# A helical minibinder against bacterial single-stranded DNA-binding protein

The starting design is an 81-residue minibinder with this sequence: SNDPALAIALLIALLSKLKEKPSKEEAIEIVKESKEEIFEIIEKSDLSEEEKKANKKIAKEIMDWLIENADEYLAFIKKNS

Its target is bacterial single-stranded DNA-binding protein, represented by this sequence: MAGVNRVILIGNLGQDPEVRYLPNGGAVANLSVGVSEQWKDKSTGERKQKTEWCRVVLFGKPAEVAGEYLRKGSQVYMRTCHRII

Here is the predicted structure of the unmutated complex.
């Protein structure tokens, strides 16, 4: 979808971004992104849904823009929900 | 129409590639390679011409900032990952 990677997840913000500023003036934005998966339960045949909540932290210009324009419910695209360790 | 939602959504996907901790040079290349693709996605969208213009403007501002500030951005995500 985004052309930056074949594995793209679609998520929605669970609340408005939380924006703060560092002593040096740089902006930091914290986003809570809900990413939903759906599948069919093989034992019952019923559709199942699970939502995973991911914290996304932005810095600088991206953080400022996110705070200005994103709100609860805003759609975003992601590659993964968890940090790579 | 004045909301750059598409640009922001695409840029969050771009930013997730930077969390893989590339070098400065790799990060700049990732942003530069993404620029034409992001602009093309915006241009081919169902947005009005006014909305396309607004989205391209915000996308450009963020990507230009990332290129100019790659060291600082990468240092931040290292400390917060």
């Amino acid at each position: 979808m985004a052309g930056v990677n074949r594995v793209i997840l679609i998520g929605n913000l669970g609340q408005d971004p939380e924006v703060r500023y560092l002593p040096n003036g740089g902006a930091v934005a914290n986003l809570s992104v809900g990413v939903s998966e759906q599948w069919k339960d093989k034992s019952t045949g019923e559709r199942k849904q699970k939502t995973e909540w991911c914290r996304v932290v932005l810095f600088g210009k991206p953080a400022e823009v996110a705070g200005e324009y994103l709100r609860k419910g805003s759609q975003v695209y992601m590659r993964t929900c968890h940090r790579i360790i | 129409s004045n909301d750059p939602a598409l640009a922001i959504a695409l840029l969050i996907a771009l930013l997730s590639k930077l969390k893989e901790k590339p070098s400065k040079e790799e990060a700049i290349e990732i942003v530069k390679e993404s620029k034409e693709e992001i602009f093309e996605i915006i241009e081919k969208s169902d947005l009005s011409e006014e909305e396309k213009k607004a989205n391209k403007k915000i996308a450009k501002e963020i990507m230009d900032w990332l290129i100019e500030n790659a060291d600082e951005y990468l240092a931040f995500i290292k400390k917060n990952s």

The binder's helix 1 lies along a target strand, where its Ala9 and Ala13 form backbone hydrogen bonds with the target's Tyr77. Its Ile8 and Ile62 meet the target helix around Val65, while Trp65, Glu72, Tyr73 and Phe76 of helix 3 gather around the target's Phe59.

All structures and binding outcomes here are computed, not measured. Each round edits the parent, the best binder so far, and only a variant that outperforms it is carried forward.

## Helix 1 and the margins of the interface

Round 1 tries A13K, which underperforms the parent in silico. Alanine sits against the target's Tyr77, whereas lysine finds no stable partner. The binder shifts, losing the bond from Ala9 to Tyr77 and the contact from Lys17 to the target's Arg79. The long side chain seems hard to accommodate in this setting.

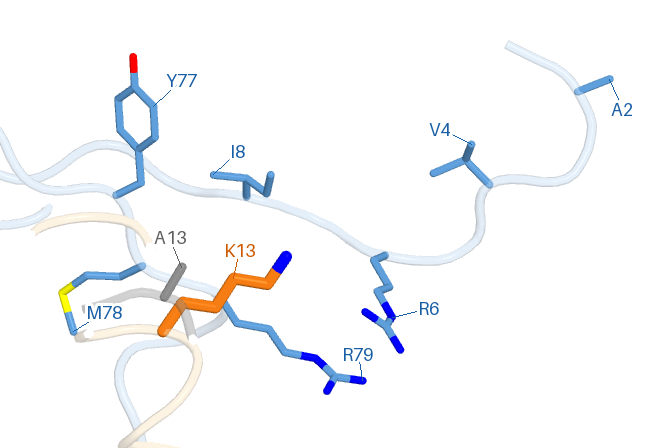
A13K near target Tyr77, Met78 and Arg79, with the old side chain gray, the new one orange and target residues blue. Dashes in these pictures mark polar contacts in a single prediction; the text goes by what most predictions agree on, which may be fewer bonds.

In round 2, E20S/E37Q/E72D also underperforms. Binder positions 20 and 37 have little or no contact before or after, but Asp72 only grazes the target's Phe59, on which glutamate rested. The shorter reach is a plausible cause, though it is not tested alone.

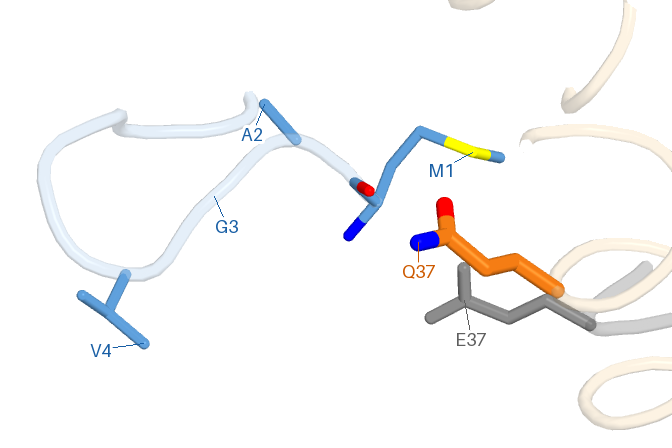
E37Q beside target Met1, Ala2, Gly3 and Val4.

With I41R, round 3 outperforms the parent and takes its place. On helix 2, Ile41 merely brushes the target's Met1, and arginine makes no lasting contact, so the interface does not explain the gain.

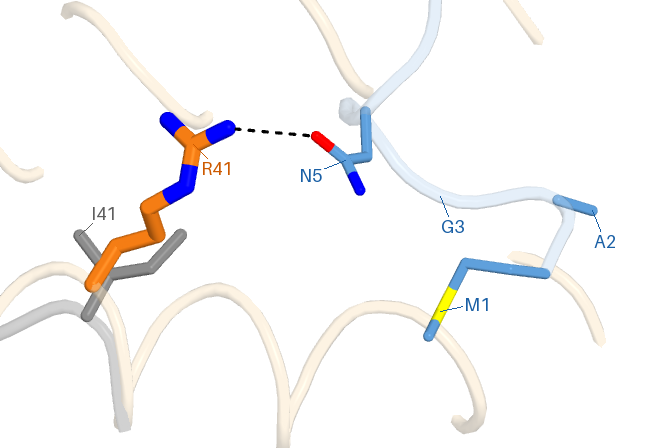
I41R near target Met1, Ala2, Gly3 and Asn5.

Round 4, L10F/I12V/K17R, performs on a par with the parent and is set aside. Phe10 keeps leucine's contact with the target's Tyr77, and Val12 meets target Val56 and Met78 as well as Val76. Arg17, like lysine, holds a positive charge beside the target's Arg79. Contacts come and go elsewhere, including a new salt bridge from binder Glu61 to target Lys61, without net benefit.

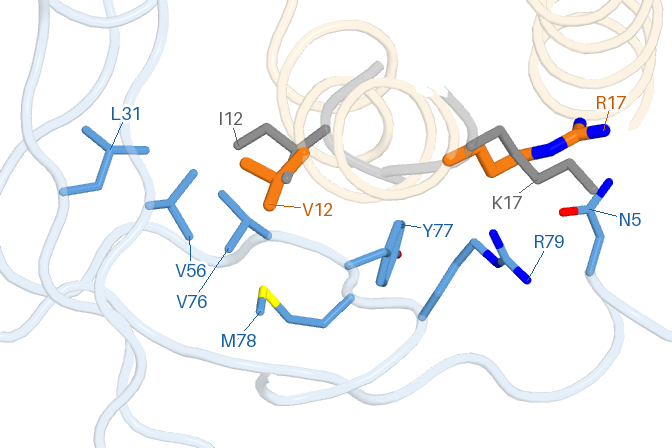
I12V and K17R with target Val56, Val76, Met78 and Arg79.

The E20Y/Y73Q variant of round 5 underperforms in silico. Tyr20 gives up glutamate's faint contact with the target's Arg79, and Gln73 scarcely reaches the target's Phe59. The binder moves, and its Ala13 no longer nestles against target Tyr77. Losing an aromatic neighbour for Phe59 may be the main cost.

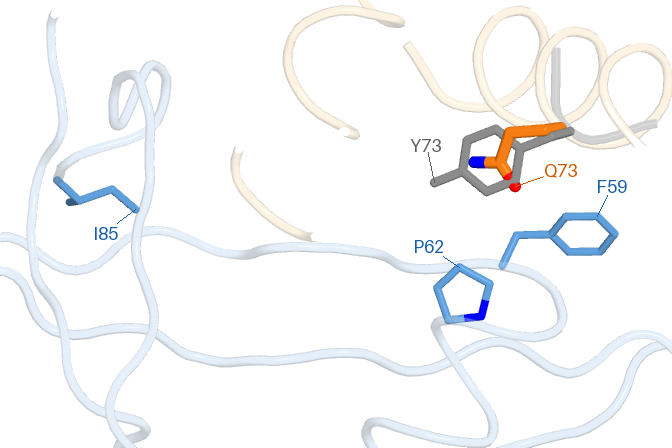
Y73Q with target Phe59, Pro62 and Ile85.

Round 6 returns to A13K, now alongside Arg41, and underperforms by a wide margin. This time lysine preserves alanine's contact and backbone bond with the target's Tyr77 and also reaches the target's Ile8. These contacts do not account for the drop.

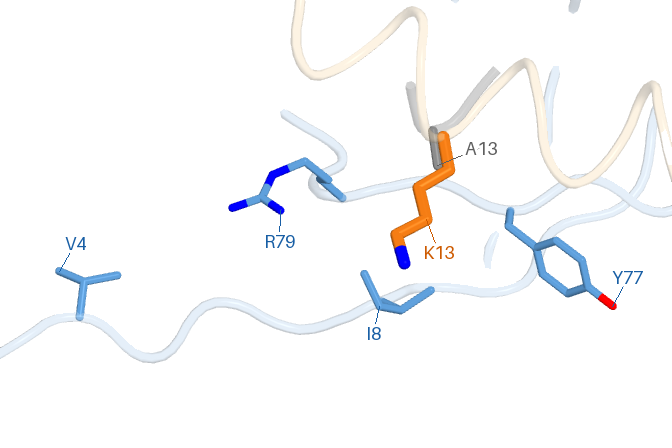
A13K among target Val4, Ile8, Tyr77 and Arg79.

## The target helix and the neighbouring strands

In round 7, I58V/I62V outperforms the parent, and both valines are retained. Each is one carbon smaller than isoleucine yet keeps the same target partners: Val65 for both, and Pro62 for binder position 62. Elsewhere, binder Ser16 gains a hydrogen bond to the backbone of target Arg79, and binder Leu66 meets Pro62. Less bulk may let the helices settle more closely onto the target.

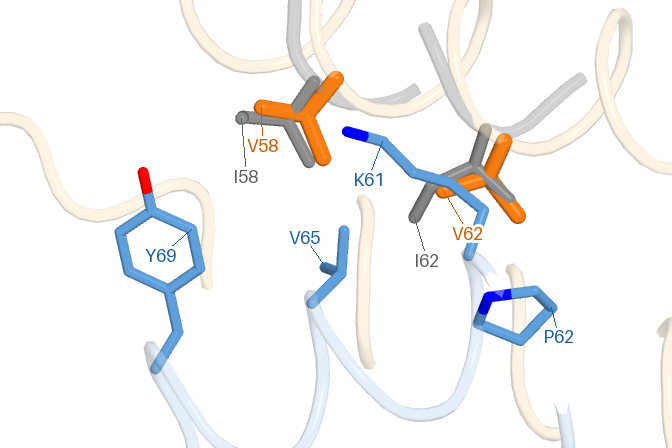
I58V and I62V facing target Pro62, Val65 and Tyr69.

Applied to this new parent in round 8, A13K again underperforms. Alanine's contacts with target Tyr77 and Arg79 disappear, along with its backbone bond and the recently gained bond from binder Ser16. As a lone edit, lysine is consistently disfavored.

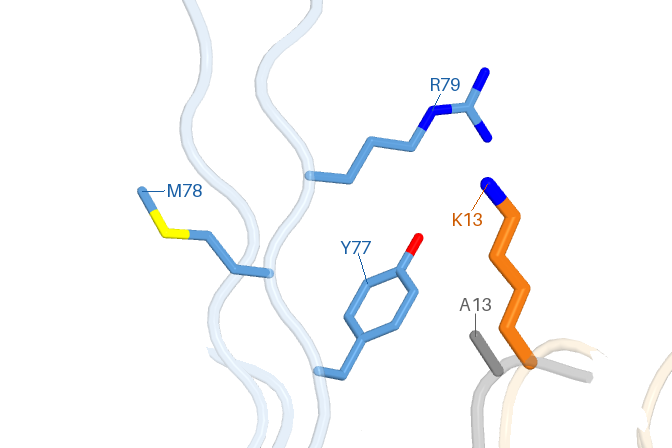
A13K beside target Tyr77, Met78 and Arg79.

Round 9 combines L15I/V62I/F76W and underperforms heavily in silico. All three positions keep their partners, with Trp76 covering target Val28, Val57, Leu58 and Phe59. Binder Tyr73 gains a hydrogen bond to the Phe59 backbone, but binder Ser16 loses its bond and Val58 leaves the target's Val65. Added bulk may disturb the fit, although no single edit can be blamed.

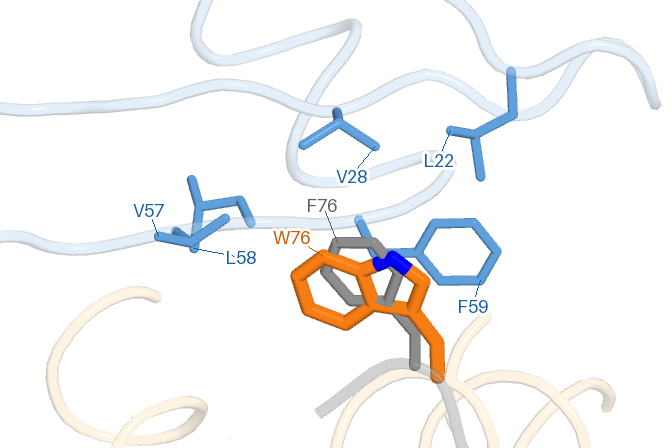
F76W with target Val28, Val57, Leu58 and Phe59.

L10V/W65K/Y73M, in round 10, also underperforms severely. In the parent, Leu10 touches the target's Tyr77, Trp65 spans target Phe59 through Pro62, and Tyr73 adjoins Phe59. The variant cannot be placed reliably, so its contacts are unknown. Removing two aromatic rings plausibly strips helix 3 of much of its binding surface.

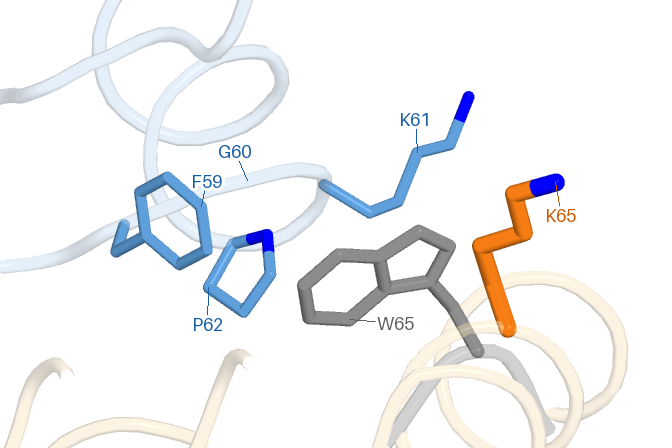
W65K, laid onto the parent's pose, with target Phe59, Gly60, Lys61 and Pro62.

Round 11 brings A13K/S16T/K17M, which outperforms in silico and becomes the parent. Lys13 keeps alanine's contacts and backbone bond while adding the target's Ile8 and Met78. Thr16 retains serine's bond to target Arg79 and, with an extra methyl group, also meets Met78. Met17 lies against Arg79 as lysine did, but without the positive charge. Binder Val58 loosens from target Val65.

Better nonpolar contact and less repulsion could explain the gain. Whether Lys13 helps or is simply tolerated beside its new neighbours remains open.

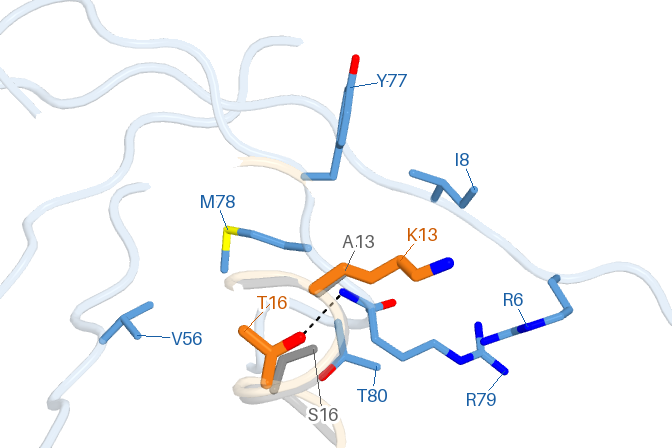
A13K and S16T with target Ile8, Tyr77, Met78 and Arg79.

## Around the target's Phe59 and Arg79

In round 12, Y73R greatly underperforms the parent. Arginine still touches the target's Phe59, but the binder shifts, parting Trp65 from Phe59 and Lys13 from target Met78. New backbone bonds from binder Leu74, Phe76 and Lys78 to the target strand spanning Arg55 to Phe59 do not compensate. Tyrosine's shape appears to support the surrounding aromatic cluster.

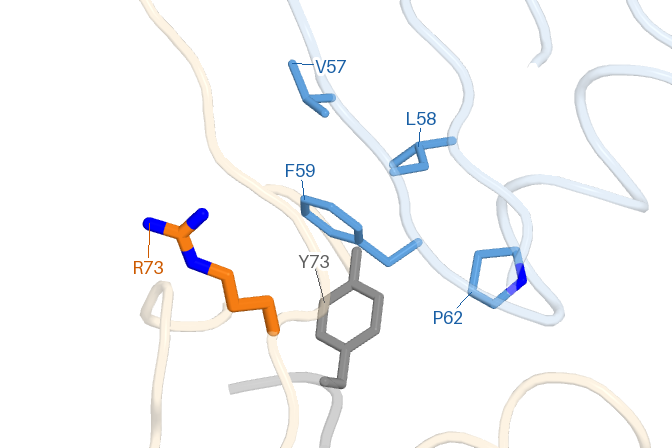
Y73R with target Val57, Leu58, Phe59 and Pro62.

Round 13 tests M17R/R41I/L66I, and the variant underperforms by a long way. Arg17 keeps methionine's contact with the target's Arg79 but sets like charges side by side. Ile41 loses arginine's glancing contacts with target Ile8 and Tyr77, Ile66 stays on target Pro62, and binder Asp3 leaves target Tyr69. Both repulsion and the reversal of the favorable I41R edit may contribute.

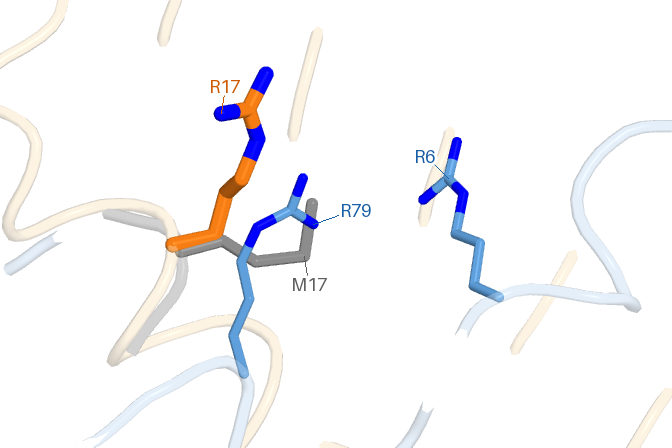
M17R near target Arg6 and Arg79.

## Nonpolar contacts and the outer surface

V58I roughly matches the parent in round 14, so valine stays. Val58 only skims the target's Val65, and isoleucine adds an equally light touch on target Tyr69. This hints that position 62 matters more in the I58V/I62V pair, although the parent has since changed.

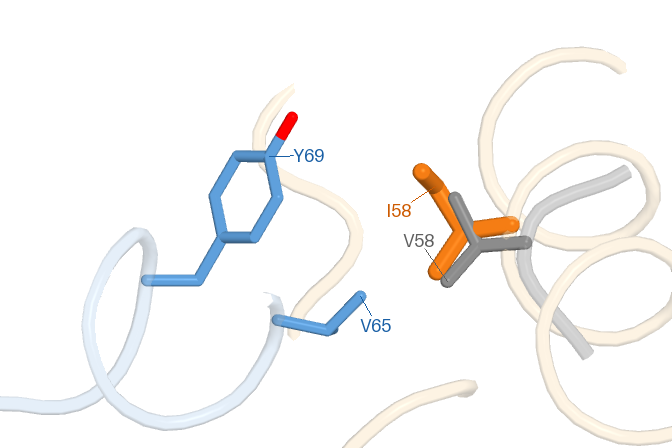
V58I beside target Val65 and Tyr69.

Round 15, I12W, underperforms in silico. Isoleucine rests on the target's Val76, while tryptophan also reaches target Leu31, Val56, Met78 and Ile85 and bonds to the Tyr77 backbone. However, binder Ala9 loses both its Val76 contact and its backbone bond to Tyr77. The large ring seems to gain its contacts at the expense of the helix's close fit.

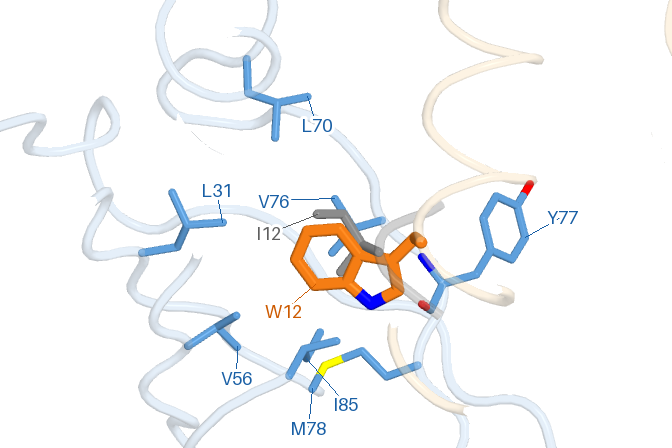
I12W among target Leu31, Val56, Val76, Tyr77, Met78 and Ile85.

In round 16, K32E comes out about level with the parent and is not kept. Neither side chain at this helix 2 position engages the target, which probably explains why reversing the charge matters so little.

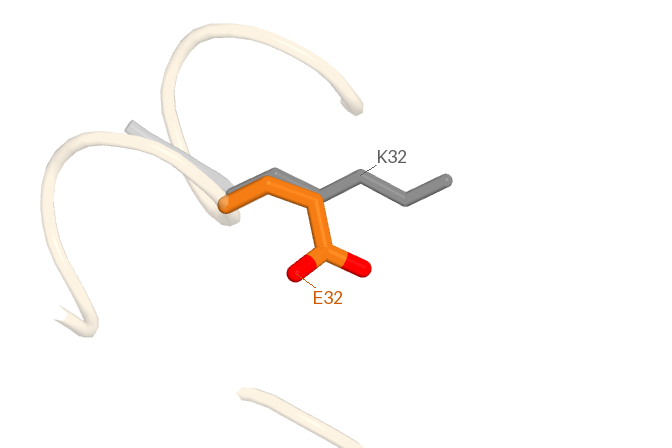
K32E, with no target residue close enough to be drawn.

## The target strand from Arg55 to Phe59

The P4V/E20D/Y73W variant of round 17 underperforms sharply. Val4 keeps proline's contact with target Tyr69, while Asp20 brushes target His82 but no longer Thr80. Trp73 stays on the target's Phe59 and extends to its Ile85, bonding to the backbone there. Meanwhile binder Ala9 loses its bond to target Tyr77, and Lys13 leaves target Met78. New contacts at the target's chain end may come at the cost of helix 1's seating.

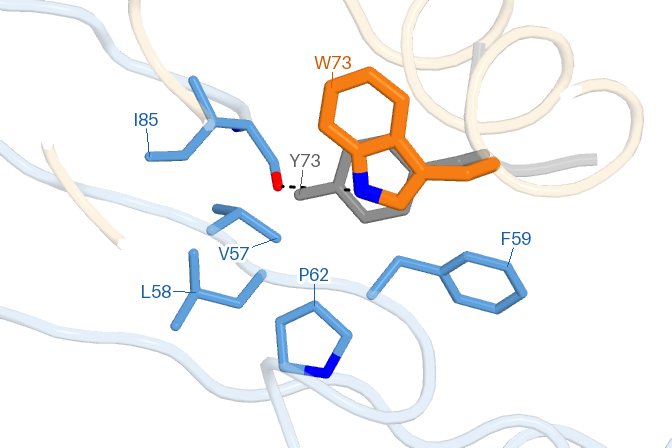
Y73W with target Phe59, Pro62 and Ile85.

Round 18 makes the edit K19Q, which outperforms the parent in silico and is adopted. Lysine bonds to the backbone of the target's Arg55, whereas glutamine bonds to that of Val57 and rests against Val56. Binder Thr16 now also touches Val56, and both it and Glu20 gain hydrogen bonds to target Thr80. A neutral amide, able to donate and accept hydrogen bonds, probably suits this exposed strand backbone.

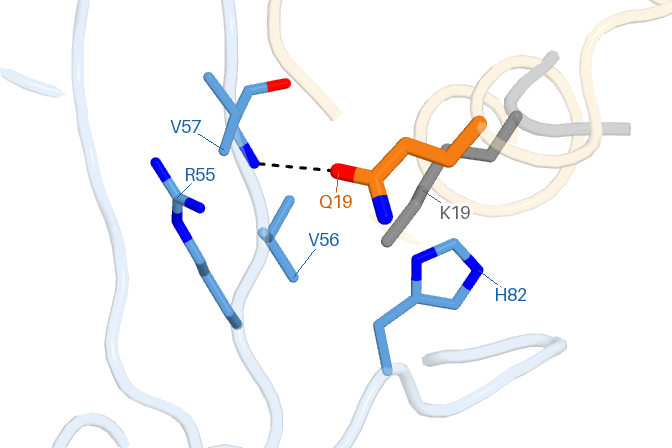
K19Q with target Arg55, Val56, Val57 and His82.

## The interface as a whole

The best design carries A13K/S16T/K17M/K19Q/I41R/I58V/I62V and far outperforms the start in silico, with a confidently predicted interface.

Its sequence is: SNDPALAIALLIKLLTMLQEKPSKEEAIEIVKESKEEIFERIEKSDLSEEEKKANKKVAKEVMDWLIENADEYLAFIKKNS

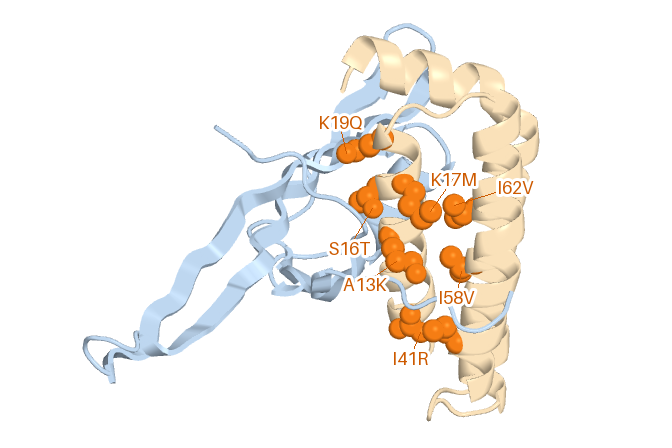
The final complex, with the target pale blue, the binder pale orange and side chains that differ from the start as orange spheres.

The predictions favor a helix 1 seated closely along the target from Val76 to Thr80, with binder positions 9 and 13 bonded to the Tyr77 backbone. Moderately sized aliphatic residues at binder positions 8, 10, 12 and 15 supply nonpolar contact, while Thr16 and Gln19 offer neutral hydrogen-bonding groups to the target backbone. Uncharged Met17 appears to suit the target's Arg79, and Lys13 is favored only in company with Thr16 and Met17.

On helix 3, the favored designs keep aromatic Trp65, Tyr73 and Phe76, along with Glu72, around the target's Phe59, and place compact Val62 against the target helix. Arg41 on helix 2 is also preferred, for reasons the contacts leave unclear.

The predictions argue against replacing Tyr73, introducing Lys13 alone or enlarging position 12 to tryptophan, and more tentatively against a positive charge at position 17. Extra contacts bring no predicted advantage when they displace the existing hydrogen bonds of helix 1 or unsettle the aromatic cluster.